# Shaping a minibinder against the helical surface of CHIP

The surface this binder covers is mostly helical, with exposed aromatic side chains set among asparagines and lysines. It belongs to E3 ubiquitin-protein ligase CHIP-like isoform X2, from Protostomia.

Target sequence: MYSTANLTDKELKDQGNRLFTLWKYEDAVNCYTKAIIKNPNVPTYFTNRALCHLKTKRWEEACQDCRRALDMDPNLIKGHFFLGQALLEMDNYDEAIKHLQRANDLAKEQKLNFGDDISSQLRAARKKRWTVQEEKRIAQEIELQEEEH

Starting minibinder, 65 residues: MSEAEEIQKEIKHYAHLFSGDQLEELLELLKKADDKDDDDEEKKEILEEARELARKYIEAFLNFI

Backbone model:
Amino acid sequence: MYSTANLTDKELKDQGNRLFTLWKYEDAVNCYTKAIIKNPNVPTYFTNRALCHLKTKRWEEACQDCRRALDMDPNLIKGHFFLGQALLEMDNYDEAIKHLQRANDLAKEQKLNFGDDISSQLRAARKKRWTVQEEKRIAQEIELQEEEH
Amino acid sequence: MSEAEEIQKEIKHYAHLFSGDQLEELLELLKKADDKDDDDEEKKEILEEARELARKYIEAFLNFI
């Protein structure tokens, strides 16, 4: 009670970061939320909370936080990257690929390395969209053959 | 489960947050620790160094835009 009420937004973010390294994502979300309340104009507080939501499979909450961060800075690599990941898990392939592509382009422009992960996930997302489209096409083809007989 | 296995699991869990150089550095520390006997105090020191370094890199990622 008294320890978090007196903390600055930066101290709350630091506490959230430590909880994140300990796999305590729900507690980290609480700390980032308190940091946002004290200073709502810091994009990293939203992308950090979004990452916690990804780790706990709260895809829609991750999207909301990413979009908030992108409203502040449309060129945030993490904003696009995390949003693309959440959308992919929600089977929104076209929008997911759009954001993953934007993250990939921004990372190349800024010469940043996310462990080569963005381009790998972009390729995987395109393959999954193709696979789902093929499964639907084949299923429809089988259904048409059964109806003609 | 051994302390070394726990630290290795932590590094794998967050591997996507590390640069290639950061990950290589962490894996080299784990290799150095693996060369020591389980009751060697130097092994414990190397493993704690790996854990603290990994957490430092995770926090650096979280602070980057």

Every structure and outcome here is computed, and no binding has been measured. Each variant alters the parent sequence, meaning the best design so far. Substituted residues always belong to the binder, and the partners they contact belong to the target.

## The binder's C-terminal end

The first variant changes phenylalanine 61 to leucine and isoleucine 65 to valine. Phe61 rests against target Lys78, Phe82 and Phe114, and Ile65 against Thr44 and Leu76. The modelled interface deteriorates sharply. Leu61 keeps its backbone hydrogen bond to Lys78 but packs only against Phe114, while Val65 loses Leu76. The smaller side chains probably leave this patch underfilled.

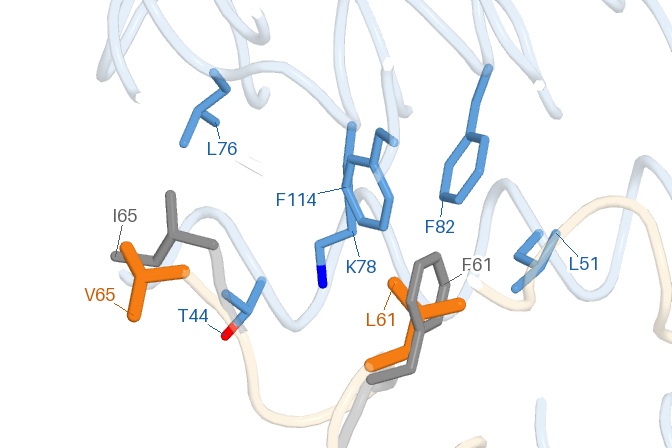
Phenylalanine 61 to leucine and isoleucine 65 to valine, with old side chains gray, new ones orange, and target residues, including Leu76 and Phe82, blue. Dashes in these pictures mark polar contacts in a single prediction; only those that persist from model to model count as bonds in the text.

## Helix 1 and target Trp23

Next come tyrosine 14 to asparagine and arginine 55 to glutamine. Tyr14 lies against target Phe20, Trp23, Tyr25 and Lys55, hydrogen bonding to Tyr25 and the Phe20 backbone; Arg55 touches Thr21. The pair is predicted to be harmful. Gln55 still meets Thr21, but Asn14 hardly reaches the ring's former partners, making it the likelier cause.

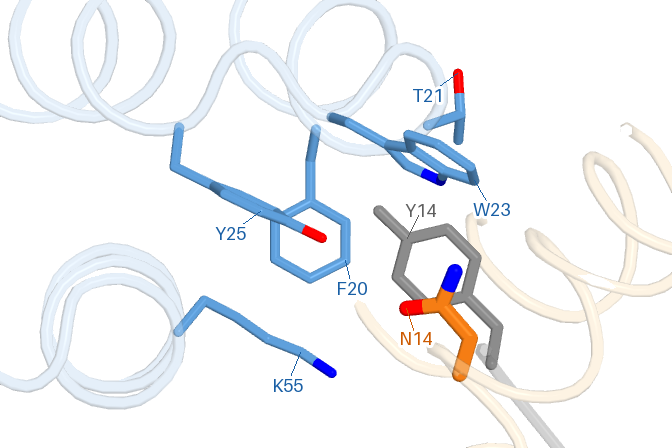
Tyrosine 14 to asparagine, beside target Phe20, Trp23 and Tyr25.

Lysine 9 to phenylalanine is paired with glutamate 10 to tyrosine. Lys9 leans on target Trp23, while Glu10 only grazes Thr21 and Trp23. The modelled interface improves, and this variant becomes the parent sequence. Both rings contact Trp23, and Tyr10 also lies against Thr21 and hydrogen bonds to its backbone. Covering an exposed tryptophan with aromatic rings plausibly explains the gain.

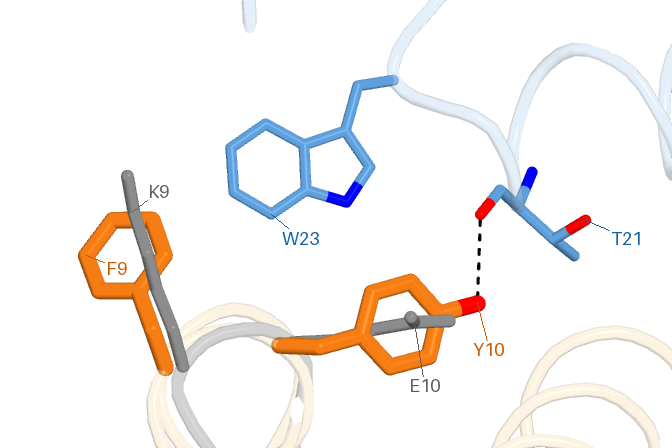
Lysine 9 to phenylalanine and glutamate 10 to tyrosine, with target Thr21 and Trp23.

## Around target Phe20 and Thr21

In helix 3, a variant changes isoleucine 58 to threonine and glutamate 59 to aspartate. Ile58 covers target Phe20 and Thr21; Glu59 only skims Asn17, Arg18 and Thr21. The combination is predicted to be very harmful. Thr58 keeps the same partners and Asp59 gains a hydrogen bond to Asn17, so the contacts do not readily explain the drop. Placing a hydroxyl against Phe20 may be costly.

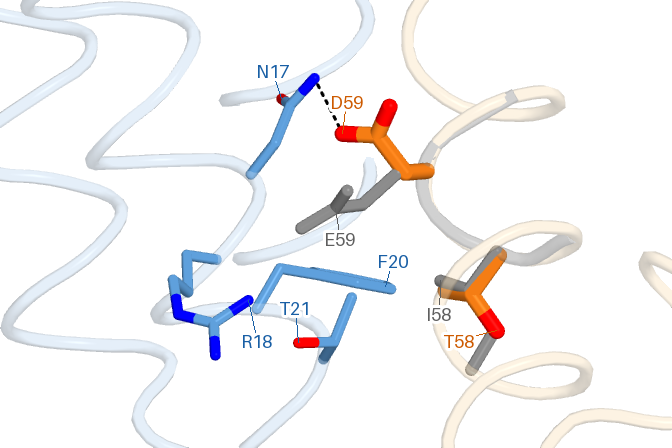
Isoleucine 58 to threonine and glutamate 59 to aspartate, near target Asn17, Phe20 and Thr21.

Leucine 17 to valine comes with phenylalanine 64 to tyrosine. Leu17 touches target Phe20, and the Phe64 backbone hydrogen bonds to Lys78. A large deterioration of the modelled interface follows. Tyr64 keeps that bond and reaches Leu112, but Val17 has no consistent partner, suggesting that valine is too short to reach Phe20.

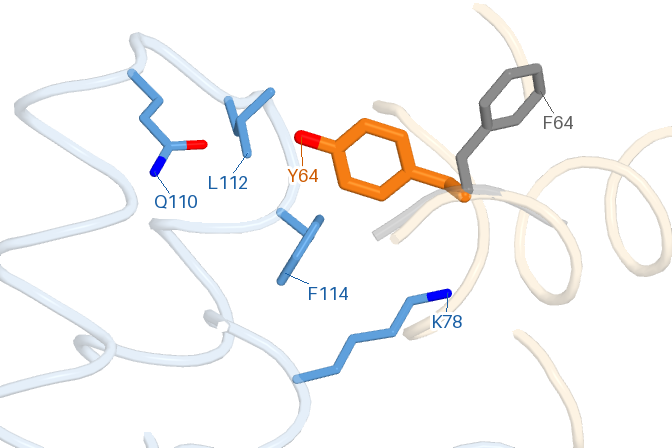
Phenylalanine 64 to tyrosine, among target Lys78, Leu112 and Phe114.

Glutamate 59 to aspartate returns, now with leucine 62 to aspartate. Glu59 makes little contact, whereas Leu62 nestles among target Asn17, Phe20 and Asn48, its backbone hydrogen bonded to Asn48. This is predicted to be severely harmful. The binder cannot be placed reliably, perhaps because a charge now falls where a nonpolar side chain was sheltered.

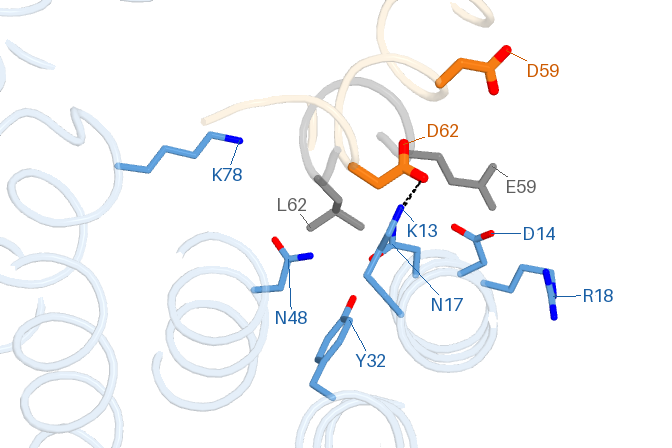
Glutamate 59 and leucine 62 to aspartate, with target Asn17, Arg18 and Asn48.

Another variant takes phenylalanine 9 to tyrosine and glutamate 59 to lysine. Phe9 lies on target Trp23, and Glu59 sits at the fringe of Arg18 and Thr21. The modelled interface deteriorates. Tyr9 retains Trp23, while Lys59 meets Arg18 and Thr21, and binder Arg55 leaves Arg18. Lysine beside arginine may be unfavorable, though the added hydroxyl could also contribute.

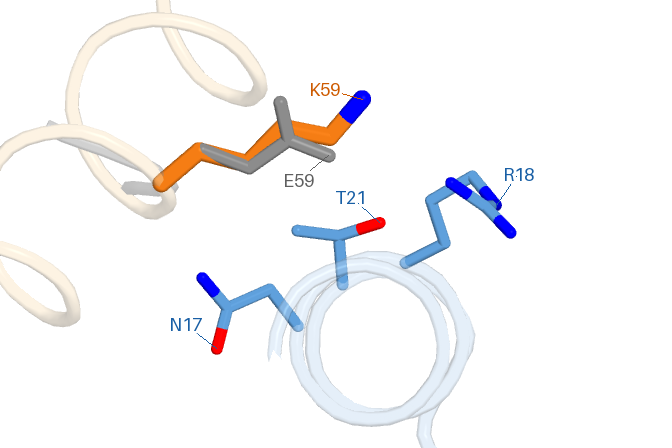
Glutamate 59 to lysine, facing target Asn17, Arg18 and Thr21.

## The flanks near target Lys55 and Leu76

Histidine 13 to aspartate accompanies isoleucine 65 to glutamine. His13 contacts target Trp23 and hydrogen bonds to Tyr25; in this parent sequence, Ile65 merely brushes Thr44 and Lys78. The pair is predicted to be helpful, and both substitutions are carried forward. Asp13 hydrogen bonds to Trp23, Gln65 rests on Leu76, and binder Tyr14 gains contact with Thr21 and a bond to the Trp23 backbone. Either substitution could be responsible.

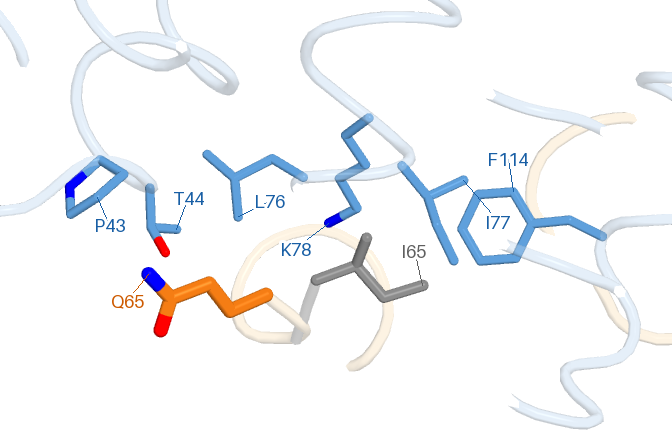
Isoleucine 65 to glutamine, near target Thr44, Leu76 and Lys78.

Tyrosine 14 to serine is then combined with isoleucine 58 to threonine. Both old residues cover target Phe20 and Thr21, and Tyr14 also engages Trp23 and Tyr25. The modelled interface deteriorates greatly. Thr58 keeps its partners, but Ser14 bonds to Lys55 instead, binder Phe9 loses Trp23, and binder Tyr10 loses Thr21. Helix 1 appears to shift.

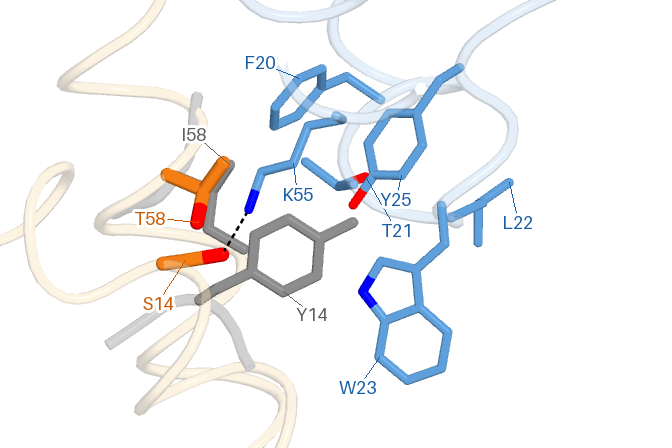
Tyrosine 14 to serine and isoleucine 58 to threonine, with target Phe20, Trp23 and Lys55.

Tyrosine 14 to asparagine reappears alongside leucine 62 to methionine. Tyr14 spans target Phe20, Thr21, Trp23 and Tyr25, while Leu62 meets Asn17, Phe20 and Asn48. The variant is predicted to be harmful. Met62 preserves leucine's contacts and adds Leu51, whereas Asn14 bonds only to Lys55. The missing tyrosine is again the likely cost.

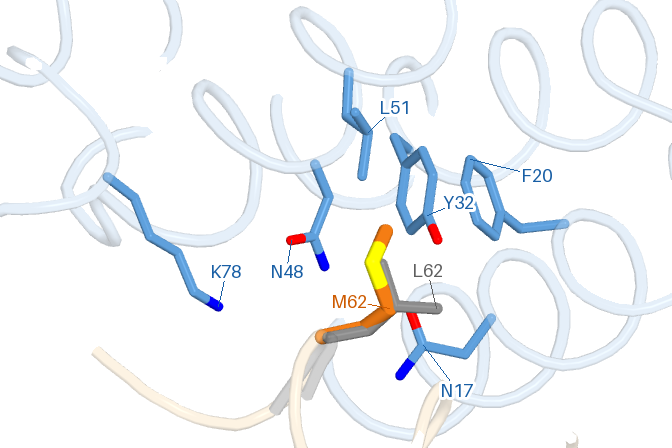
Leucine 62 to methionine, among target Phe20, Asn48 and Leu51.

The next substitutions are histidine 16 to methionine and serine 19 to glutamine. His16 hydrogen bonds to target Lys55, and Ser19 scarcely reaches Asn113. They are predicted to be harmless but bring no clear gain, so the parent sequence stays. Met16 touches Gln85, and Gln19 meets Asn113 and Phe114, possibly offsetting the lost bond.

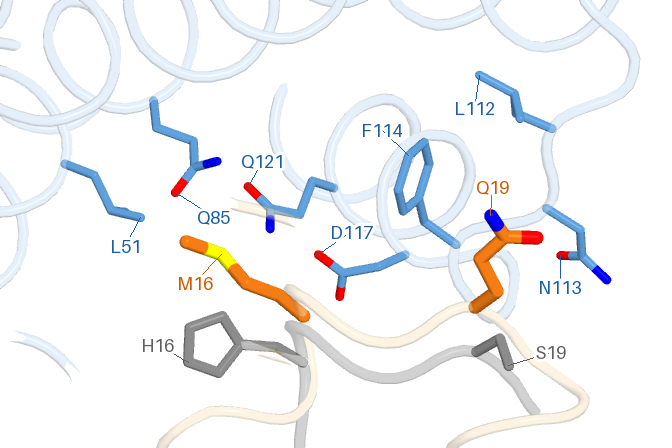
Histidine 16 to methionine and serine 19 to glutamine, with target Gln85, Asn113 and Phe114.

## Around target Lys13, Asn17 and Asn48

Arginine 55 to tyrosine is joined by asparagine 63 to tyrosine. Arg55 touches target Thr21, and Asn63 hydrogen bonds to Lys13 and Asn17. Here the modelled interface deteriorates markedly. Tyr55 keeps Thr21, while Tyr63 leans on Lys13 and bonds to Asp14. Its ring is probably too long to reproduce asparagine's hydrogen bonds.

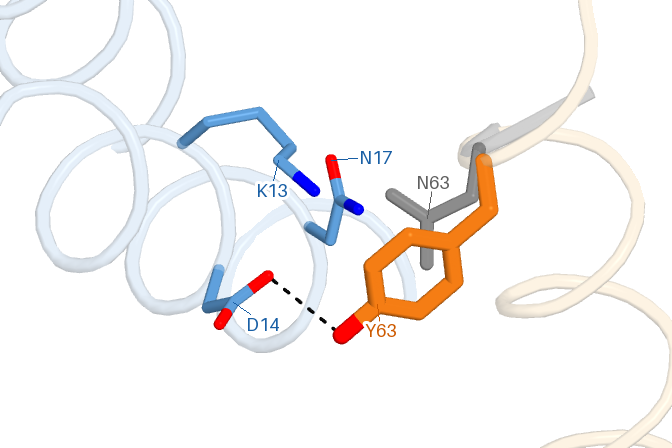
Asparagine 63 to tyrosine, beside target Lys13, Asp14 and Asn17.

Leucine 62 to tyrosine comes with glutamine 65 to asparagine. Leu62 occupies the site formed by target Asn17, Phe20 and Asn48, and Gln65 touches Leu76. The pair is predicted to be highly harmful. No dependable binding arrangement emerges, so crowding by the tyrosine ring is only a guess.

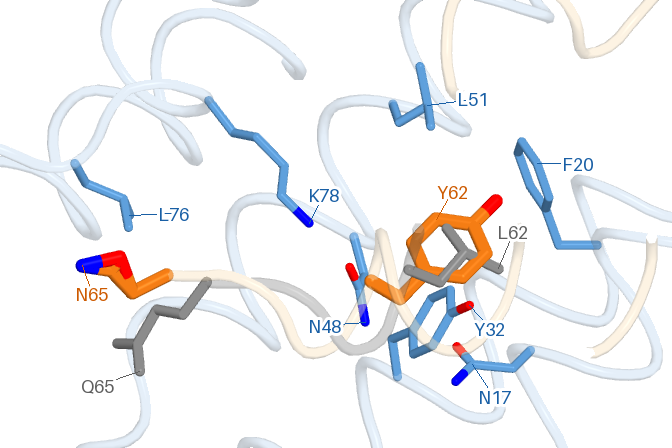
Leucine 62 to tyrosine and glutamine 65 to asparagine, with target Phe20, Asn48 and Leu76.

A further variant changes aspartate 13 to tyrosine and leucine 62 to isoleucine. Asp13 hydrogen bonds to target Trp23, and the Leu62 backbone to Asn48. The modelled interface deteriorates steeply. Tyr13 trades Trp23 for contact with Lys55, and binder Tyr14 loses its bond to the Trp23 backbone. Ile62 keeps leucine's packing partners, but its backbone bonds to Lys78 instead. Either disturbance could matter.

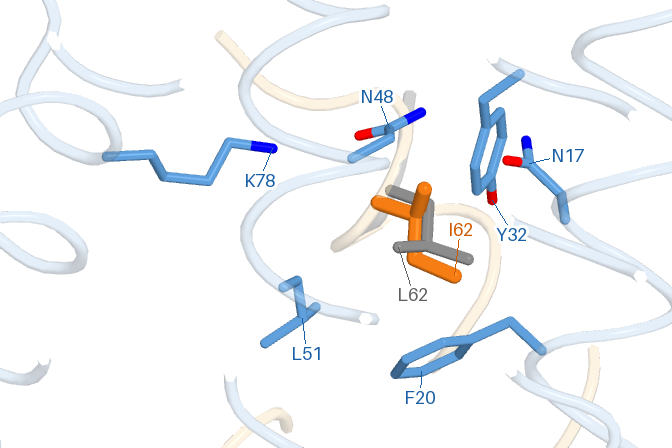
Leucine 62 to isoleucine, among target Phe20, Asn48 and Lys78.

Leucine 62 to methionine is now paired with asparagine 63 to aspartate. Leu62 contacts target Asn17, Phe20 and Asn48, and Asn63 bonds to Lys13 and Asn17. The change is predicted to be harmless, about level with the parent sequence, which is kept. Met62 again adds Leu51. Asp63 retains the Asn17 bond and forms a salt bridge with Lys13, a benefit that repulsion from nearby target Asp14 may cancel.

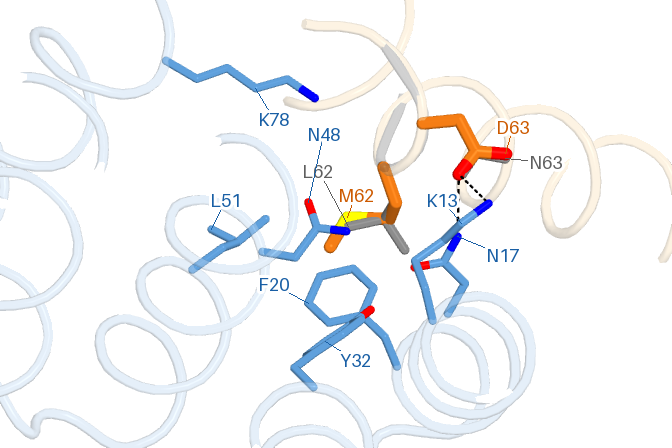
Leucine 62 to methionine and asparagine 63 to aspartate, with target Lys13, Asn17 and Leu51.

Tyrosine 14 to valine and leucine 62 to tyrosine both replace residues that touch target Phe20, with Tyr14 also engaging Trp23 and Leu62 engaging Asn48. Together they are predicted to be very harmful. The binder's position becomes uncertain, plausibly because one site is underfilled and the other overfilled.

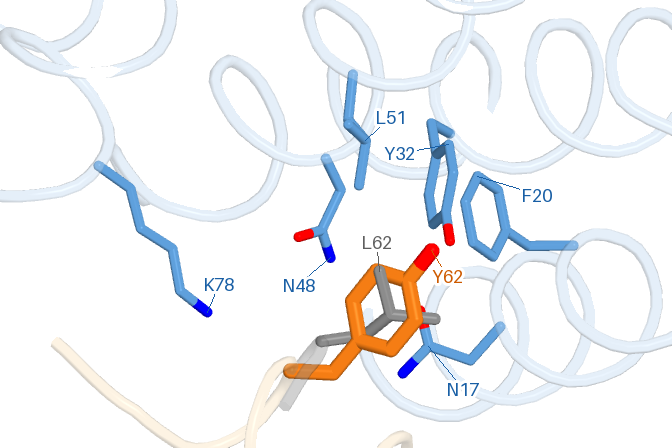
Leucine 62 to tyrosine, near target Asn17, Phe20 and Asn48.

Phenylalanine 9 to methionine accompanies asparagine 63 to histidine. Phe9 rests on target Trp23, and Asn63 hydrogen bonds to Lys13 and Asn17. The modelled interface deteriorates. Met9 hardly meets Trp23, and His63 only grazes Lys13 and Thr44, so lost packing and lost hydrogen bonds may both contribute.

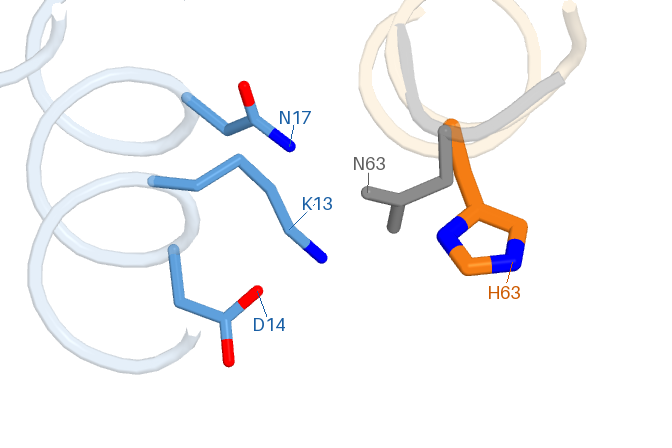
Asparagine 63 to histidine, beside target Lys13, Asp14 and Asn17.

## The whole interface

The best design overall is: MSEAEEIQFYIKDYAHLFSGDQLEELLELLKKADDKDDDDEEKKEILEEARELARKYIEAFLNFQ

It carries lysine 9 to phenylalanine, glutamate 10 to tyrosine, histidine 13 to aspartate and isoleucine 65 to glutamine. Its interface is confidently predicted and greatly improved over the start.

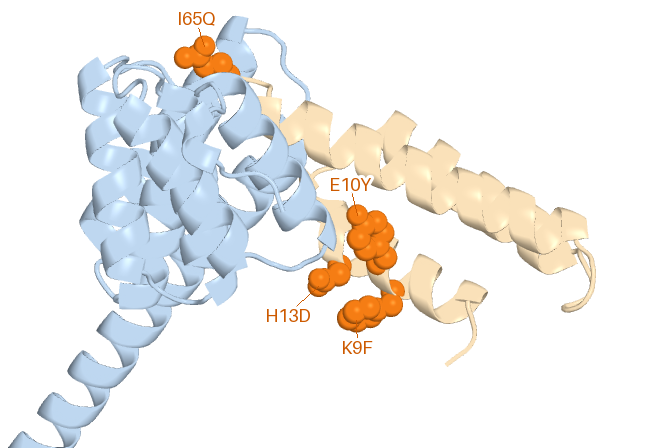
The final complex, with the target pale blue, the binder pale orange and the substituted side chains as orange spheres.

On binder helix 1, the predictions favor aromatic rings at positions 9 and 10 around target Trp23, aspartate at 13 to hydrogen bond with it, and tyrosine at 14 for both packing and hydrogen bonds. They favor keeping the binder's nonpolar Leu17 and Ile58 against target Phe20, and its Phe61 against target Phe82 and Phe114. Binder position 62 suits leucine or methionine, position 63 suits asparagine or aspartate facing target Lys13 and Asn17, and position 65 accommodates glutamine.

The predictions disfavor variants that shrink binder positions 14, 17 or 61, put threonine at 58, place aspartate, tyrosine or isoleucine at 62, or add a ring at 63. Because the substitutions all come in pairs, each preference is an inference, best supported where the pattern recurs, as at binder positions 14 and 62.